# Designing a minibinder for an actinomycete NUDIX protein

The target is a NUDIX domain-containing protein from Actinomycetes, and the sequence used may be just one domain of it.

Target sequence: MPERYRSIVDVHVILFRHGKILLLERQGTGYCDGMPHLPSGHLEEGEPADRAAVREVREETGVEVHPGLLRLVATVHHRQGADLARLGLFFLAEEWSGEPVNAEPHKCGKLLWADPDLLPSTTIPYPAAGIRAWRTGRAFTAHAWPDS

The binder is a helical miniprotein of 70 residues, starting from: NSGLSDREQLEMIANSPEATEEQKESAGMLLQLVREKEEGTGSMTEAQIHAYVQRAVTKFRQDVREARQQ

Structure prediction before any mutation:
């Protein structure tokens, strides 16, 4: 019986308000600390991707997004090494309840609002690719594959 | 300093049987920075990328050393 290929699915949430998006600075790993990225996380067993996006943004920032207000704006097929790939779903939210806070201070150094067309130069390339795909109207892109 | 390039050092981490999944993922993030610089598409300078790579390599060597001492 051949084993089926499996890939990680993760979700990213773009909170867009007043022409800017919310980024989180990584902290606490010793690797890539200080580099901005999006609220994000792995899809868990037994949950649909839109609910995973709501859960992750709530866990990381404290805001509540109604899943009916999420729009899938980009999918990025990201490859890391020969044996690992992930499918990243990038959801846009333009409305939510609450104000963002740093709800996971052990993983996040600070929040910052950034122009999606002029990201900090140290933004992690993978979420940056998803933001760029959204801003250029590309629904799908492959990122970091050998022929790219 | 072994004379290995940043890419080669990161590939050693990514392929190491002593690397955790998180360490392999972190090496992959840094390999993407190196790739973007090699292709002329990245916004970080070579010096900035090198600094991140050296911190990660140093941290990895320390983590492996600590794991071996347990």

The target's site includes a loop bearing Gly30, Tyr31 and Cys32, a largely nonpolar surface around Met35, Thr122, Ile124 and Pro125, and the polar residues His42, His78, Gln80, Arg86 and His143. The binder meets it with helix 2, helix 3 and the loop between them. Below, residues belong to the binder unless marked as the target's. All structures and binding effects are computer predictions, not measurements.

1. What happens on mutating glutamine 32 to aspartate, in helix 2? The change is computed to be favorable, and this candidate becomes the running best. Gln32 rests against target Pro125 and His143, whereas Asp32 keeps the proline contact and hydrogen-bonds to target His78 and His143. A short carboxylate seems well placed to accept hydrogen bonds from these histidines.

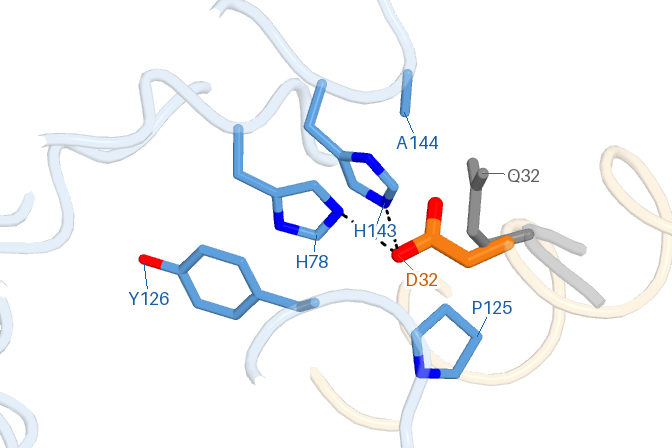
Glutamine 32 to aspartate near target His78, Pro125 and His143, with the old side chain gray, the new one orange and target residues blue. Throughout, dashed lines are the polar contacts of just the one model drawn; the description keeps to bonds found in a majority of the models.

2. How does glutamine 23 to leucine fare, earlier in the same helix? It is expected to hurt and is dropped. Both side chains lie against target Tyr31, but with leucine, Phe60 and Asp63 lose their hydrogen bonds to that tyrosine. The polar glutamine may help position the ring for its other partners.

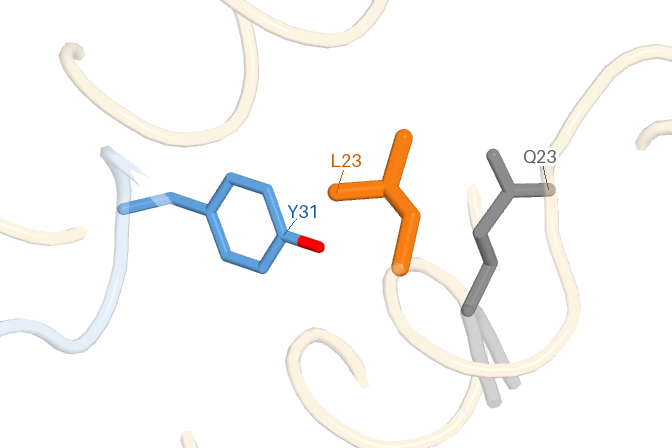
Glutamine 23 to leucine, beside target Tyr31.

3. What about tyrosine 52 to isoleucine, in helix 3? This is computed to be unfavorable, so tyrosine stays. Its ring covers target Cys32 and Met35, while isoleucine only grazes the methionine. The shorter side chain probably cannot span the gap.

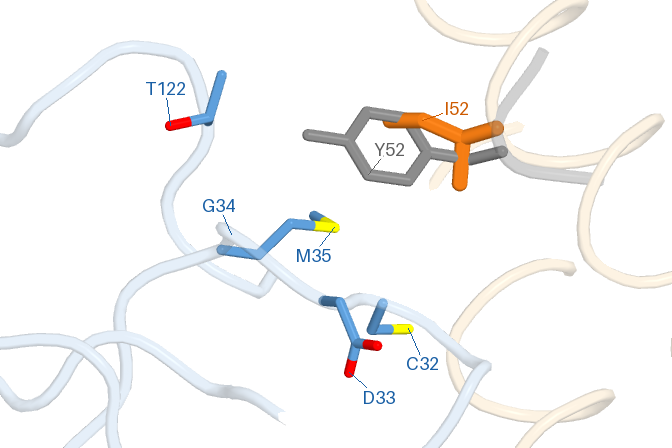
Tyrosine 52 to isoleucine, with target Cys32 and Met35.

4. Does mutating arginine 55 to tyrosine, also in helix 3, make a difference? It is expected to hurt, and the running best stands. Tyrosine sits against target Gly30, which arginine hardly reaches, but hydrogen bonds from Asp32 to target His143 and from Phe60 to target Tyr31 disappear. The added contact may come at the expense of the fit elsewhere.

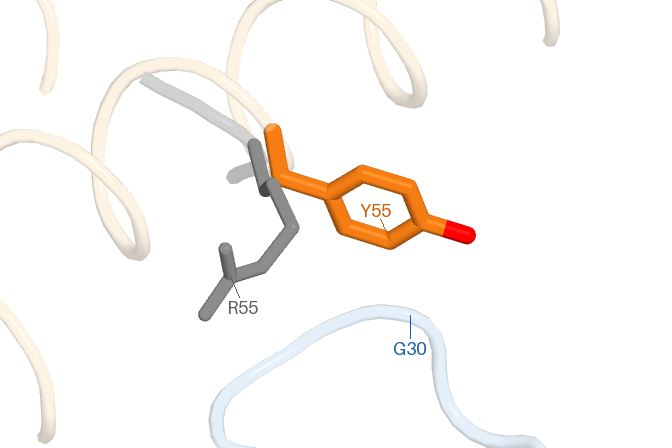
Arginine 55 to tyrosine, next to target Gly30.

5. What follows from leucine 30 to tryptophan, in helix 2? The mutation is computed to be strongly unfavorable and is discarded. Leu30 sits against target Cys32, while the tryptophan candidate cannot be placed on the target with any certainty. Crowding by the large ring is plausible, but there are no reliable contacts to confirm it.

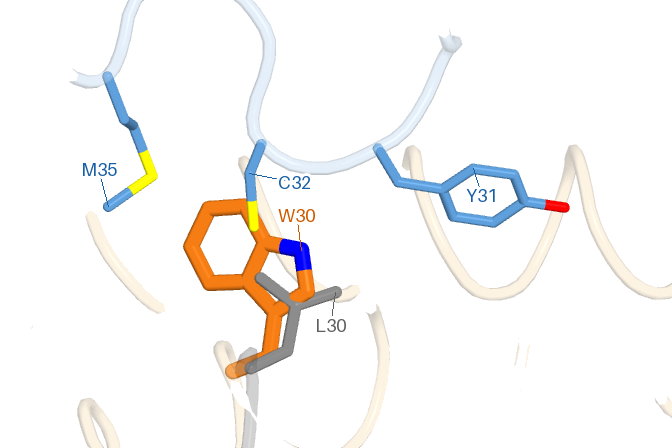
Leucine 30 to tryptophan, with target Tyr31, Cys32 and Met35.

6. How do arginine 35 to glycine and glutamate 36 to tyrosine work together in helix 2? The pair is expected to hurt, and neither is kept. Glycine gives up arginine's contact with target Ala144, while tyrosine meets target Pro125 as glutamate does. Glycine also tends to loosen helices, though either mutation could be responsible.

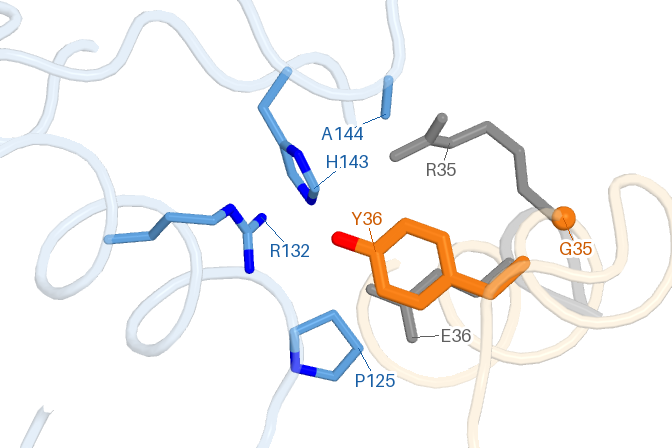
Arginine 35 to glycine and glutamate 36 to tyrosine, near target Pro125 and Ala144.

7. What of glutamate 25 to tryptophan in helix 2, with alanine 56 to valine in helix 3? Predicted binding is about the same, so the running best stays. Glu25 has a salt bridge to target Arg86 and a hydrogen bond to target His42. Tryptophan trades these for broader packing, while Glu21 and Glu22 gain salt bridges to target Arg86 and Arg26, respectively. Valine, like alanine, touches target Tyr31. Gains and losses may cancel.

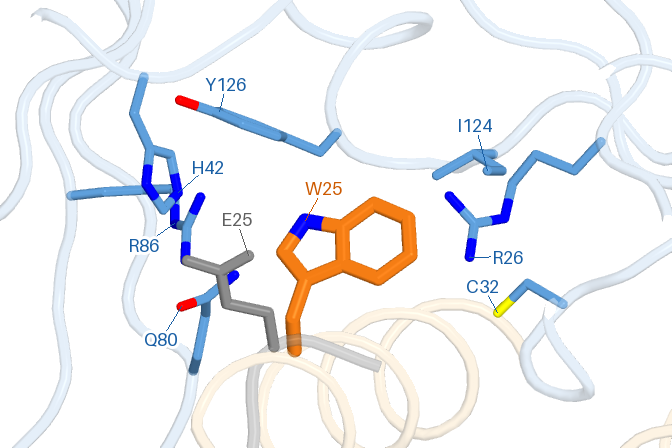
Glutamate 25 to tryptophan, among target Arg26, Cys32, His42, Arg86 and Ile124.

8. Where does leucine 33 to methionine, in helix 2, lead? It is computed to be roughly neutral and is not adopted. Both side chains reach target Met35 and Pro125, so one nonpolar residue appears to stand in for another of similar size.

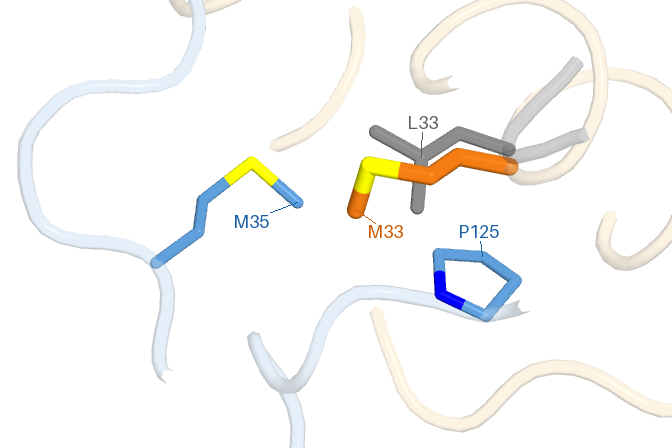
Leucine 33 to methionine, beside target Met35 and Pro125.

9. What is the effect of lysine 59 to valine, in helix 3? It is expected to hurt, so lysine remains. Either residue touches target Gly30 and Tyr31. Asp32 loses its hydrogen bond to target His143, but that also happens in the neutral candidate 8, so the contacts leave this result unexplained.

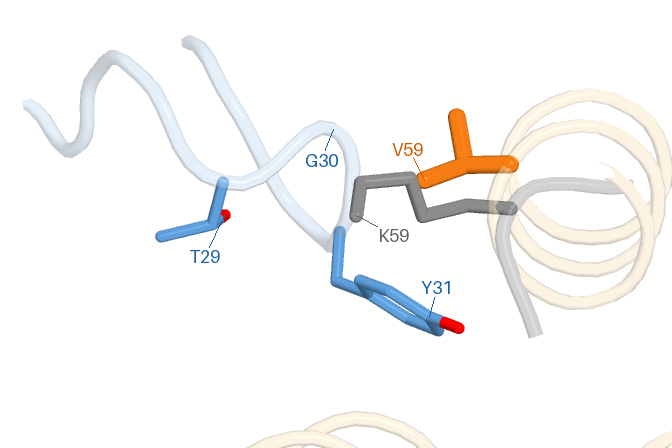
Lysine 59 to valine, by target Gly30 and Tyr31.

10. What if the mutation is glutamate 25 to lysine? The charge reversal is computed to be unfavorable and is set aside. The salt bridge to target Arg86 and the hydrogen bond to target His42 vanish, and a positive charge now sits close to that arginine. Repulsion probably adds to the loss.

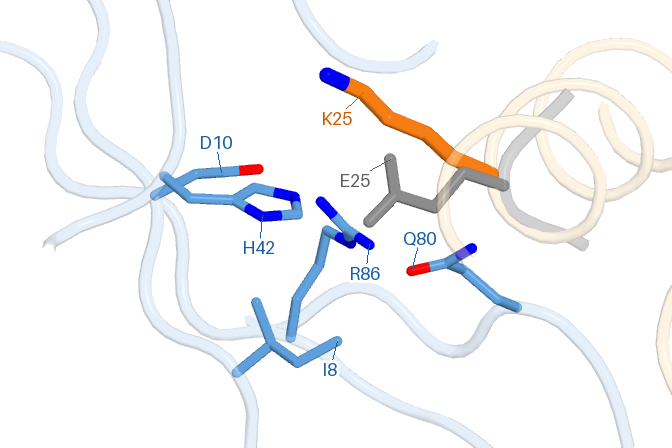
Glutamate 25 to lysine, near target His42, Gln80 and Arg86.

11. How does leucine 30 to phenylalanine compare with the running best? It is expected to hurt, and leucine is retained. The ring still meets target Cys32, but Tyr52 no longer does. Taken with the tryptophan result, this suggests limited room, with a cost that grows with ring size.

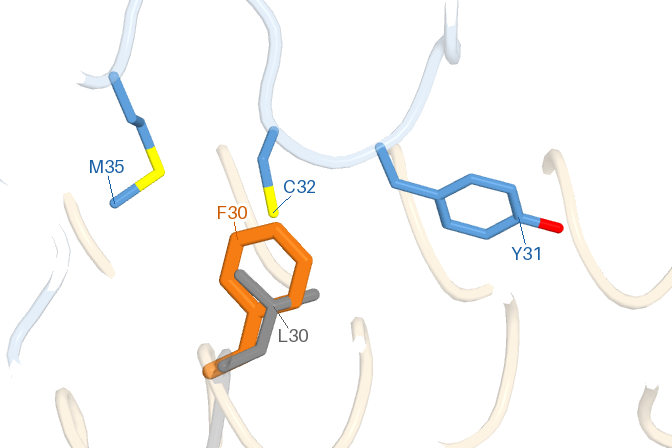
Leucine 30 to phenylalanine, with target Tyr31, Cys32 and Met35.

12. Does arginine 35 to lysine matter? Little change in binding is expected, and arginine stays. Lysine preserves both the positive charge and the contact with target Ala144, so either long side chain seems to serve.

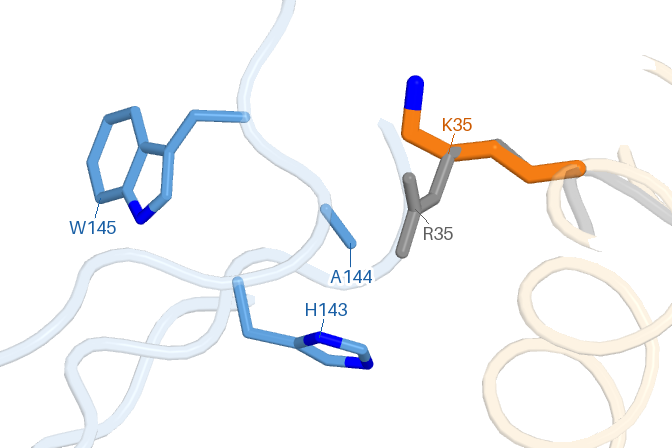
Arginine 35 to lysine, alongside target His143, Ala144 and Trp145.

13. And alanine 56 to threonine? This candidate is computed to be about level with the running best and is not taken forward. Both residues touch target Tyr31. Gln23 gains a hydrogen bond to that tyrosine, while Tyr52 loses contact with target Cys32. A little extra bulk appears tolerable here.

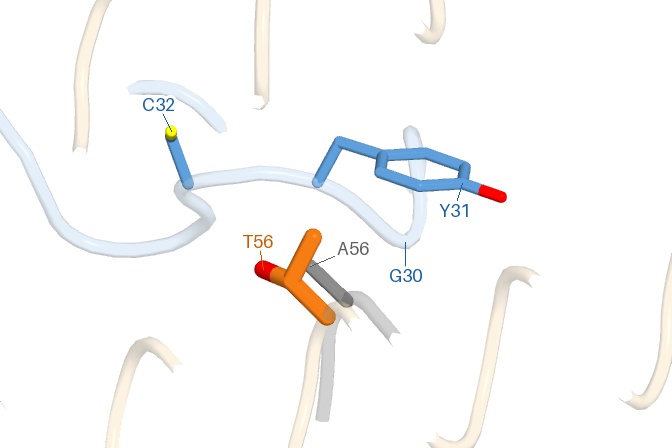
Alanine 56 to threonine, by target Gly30, Tyr31 and Cys32.

14. What comes of glutamate 25 to tyrosine plus serine 43 to lysine, in the binder's loop? Together they are computed to be unfavorable, and both are dropped. Tyr25 lies against target Gln80, Arg86 and Tyr126 but lacks glutamate's salt bridge and hydrogen bond. Lys43 touches target Ser121 without serine's hydrogen bond to its backbone. Either loss of polar pairing could be the cause.

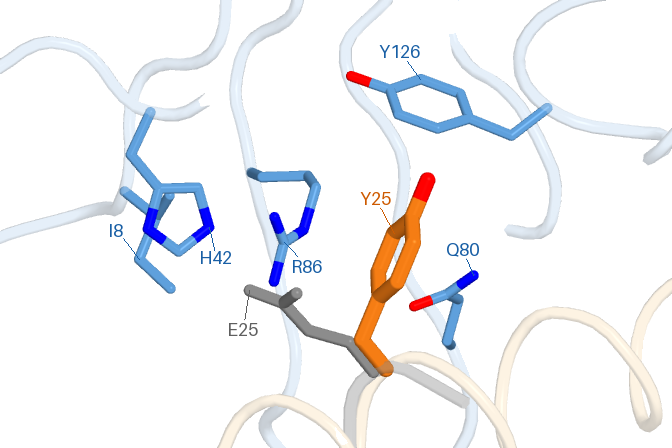
Glutamate 25 to tyrosine, among target His42, Gln80, Arg86 and Tyr126.

15. How about methionine 44 to serine, in the same loop, with alanine 56 to phenylalanine? The combination is expected to hurt badly and is discarded. Ser44 exchanges methionine's packing against target Thr122 for a hydrogen bond to the backbone of target Ser121, a bond that Ser43 loses. Phe56 still meets target Tyr31, and Asp32 loses contacts with target His78 and His143. Lost loop packing, added bulk or both may shift the binder.

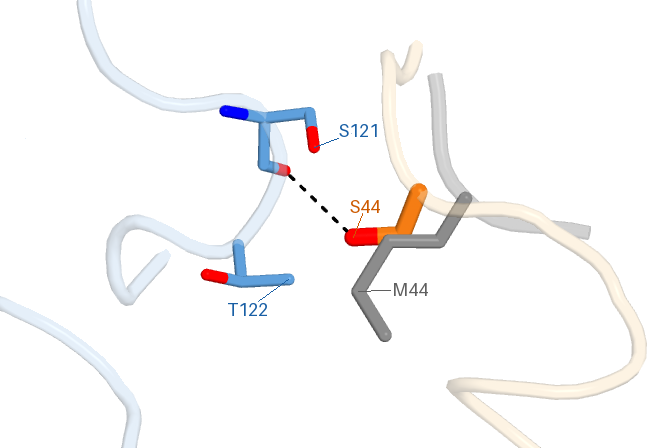
Methionine 44 to serine, beside target Ser121 and Thr122.

16. What does leucine 33 to valine do? It is expected to help, and it joins Asp32 in the running best. Valine keeps leucine's contact with target Pro125 but not with target Met35, while Met29 gains one with target Arg26. Asp32 loses its bond to target His143, which thus looks dispensable. Since methionine is neutral here, a shorter side chain may let the helix settle better, though the contacts do not establish this.

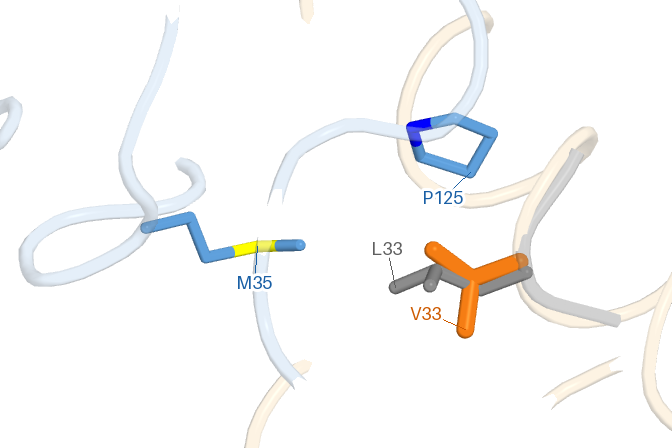
Leucine 33 to valine, beside target Met35 and Pro125.

17. What happens with glutamate 22 to lysine and serine 26 to valine, both in helix 2? They are computed to be strongly unfavorable, and neither is kept. Before and after, position 22 only brushes target Thr29 and position 26 touches target Tyr31, but Met29 loses contact with target Cys32. That hardly explains so large an effect. Valine may crowd the tyrosine, or lysine may be repelled by target Arg26.

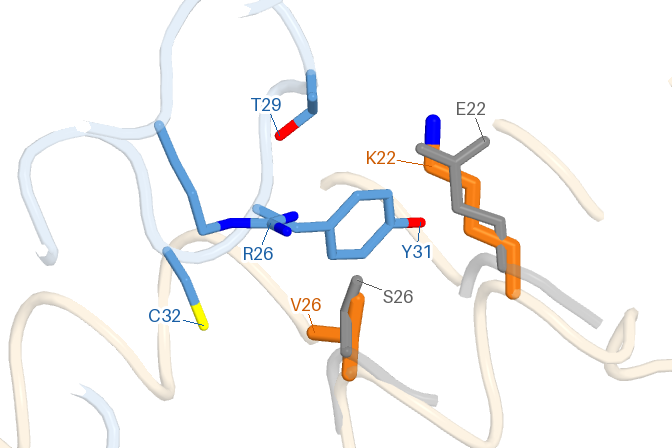
Glutamate 22 to lysine and serine 26 to valine, near target Arg26, Thr29 and Tyr31.

18. How does methionine 44 to asparagine fare on its own? It is expected to hurt greatly, so methionine stays. Met44 lies against target Thr122, whereas asparagine scarcely reaches it or target Ser121. Farther off, Phe60 and Asp63 lose their hydrogen bonds to target Tyr31. The long nonpolar side chain probably anchors the loop and steadies the wider interface, which would also fit candidate 15.

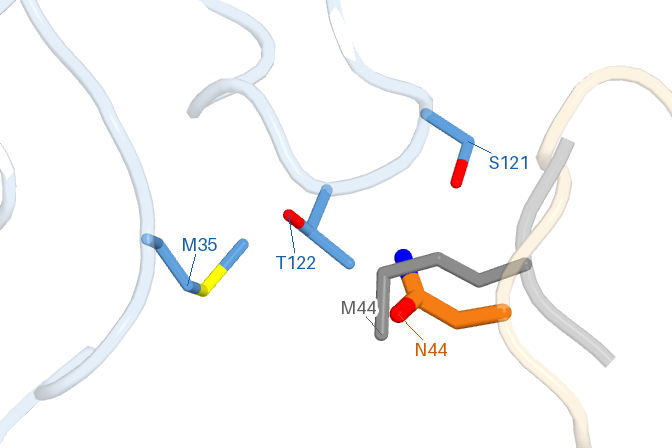
Methionine 44 to asparagine, with target Met35, Ser121 and Thr122.

19. What results from alanine 27 to isoleucine, in helix 2, with arginine 55 to glutamine? The pair is computed to be favorable, and both enter the running best. Ala27 has no lasting contact with the target, but Ile27 reaches target Tyr31. Gln55, like arginine, only skims target Gly30. New nonpolar packing against the ring is a plausible reason, although neither mutation is tested alone.

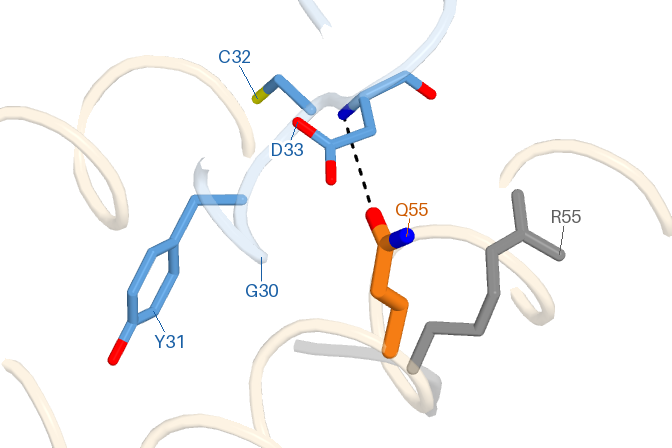
Arginine 55 to glutamine, near target Gly30 and Tyr31.

The best design overall is candidate 19, carrying glutamine 32 to aspartate, leucine 33 to valine, alanine 27 to isoleucine and arginine 55 to glutamine. It is computed to be far more favorable than the start, and its interface is predicted with confidence.

Final sequence: NSGLSDREQLEMIANSPEATEEQKESIGMLLDVVREKEEGTGSMTEAQIHAYVQQAVTKFRQDVREARQQ

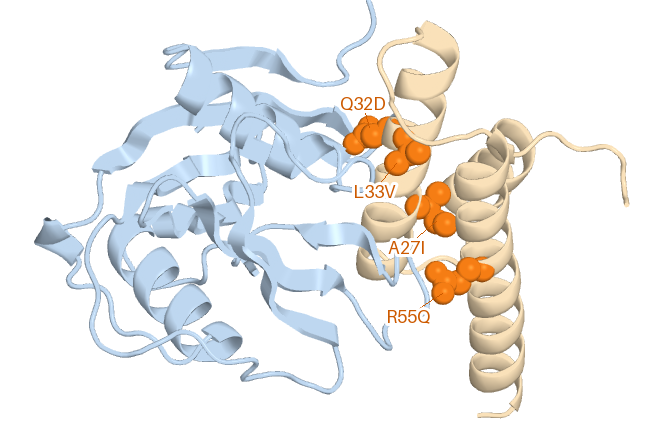
The whole final complex, with the target pale blue, the binder pale orange and side chains that differ from the start as orange spheres.

So what does this target want from a binder? At its polar patch, the predictions favor two carboxylates: Asp32 facing target His78, and Glu25 facing target Arg86 and His42. On its nonpolar surface, they favor Leu30 against target Cys32, the long ring of Tyr52 over target Cys32 and Met35, compact Val33 against target Pro125, and especially Met44 against target Thr122. They also favor surrounding target Tyr31 with polar Gln23, small residues at 26 and 56, nonpolar Ile27 and long Lys59, plus hydrogen bonds from Phe60 and Asp63.

The predictions argue against aromatic rings at 30, a positive charge at 25, a short polar residue at 44, leucine at 23, isoleucine at 52, tyrosine at 55 and valine at 59. Extra contact alone is not expected to help, because a side chain must also suit the space and the chemistry around it.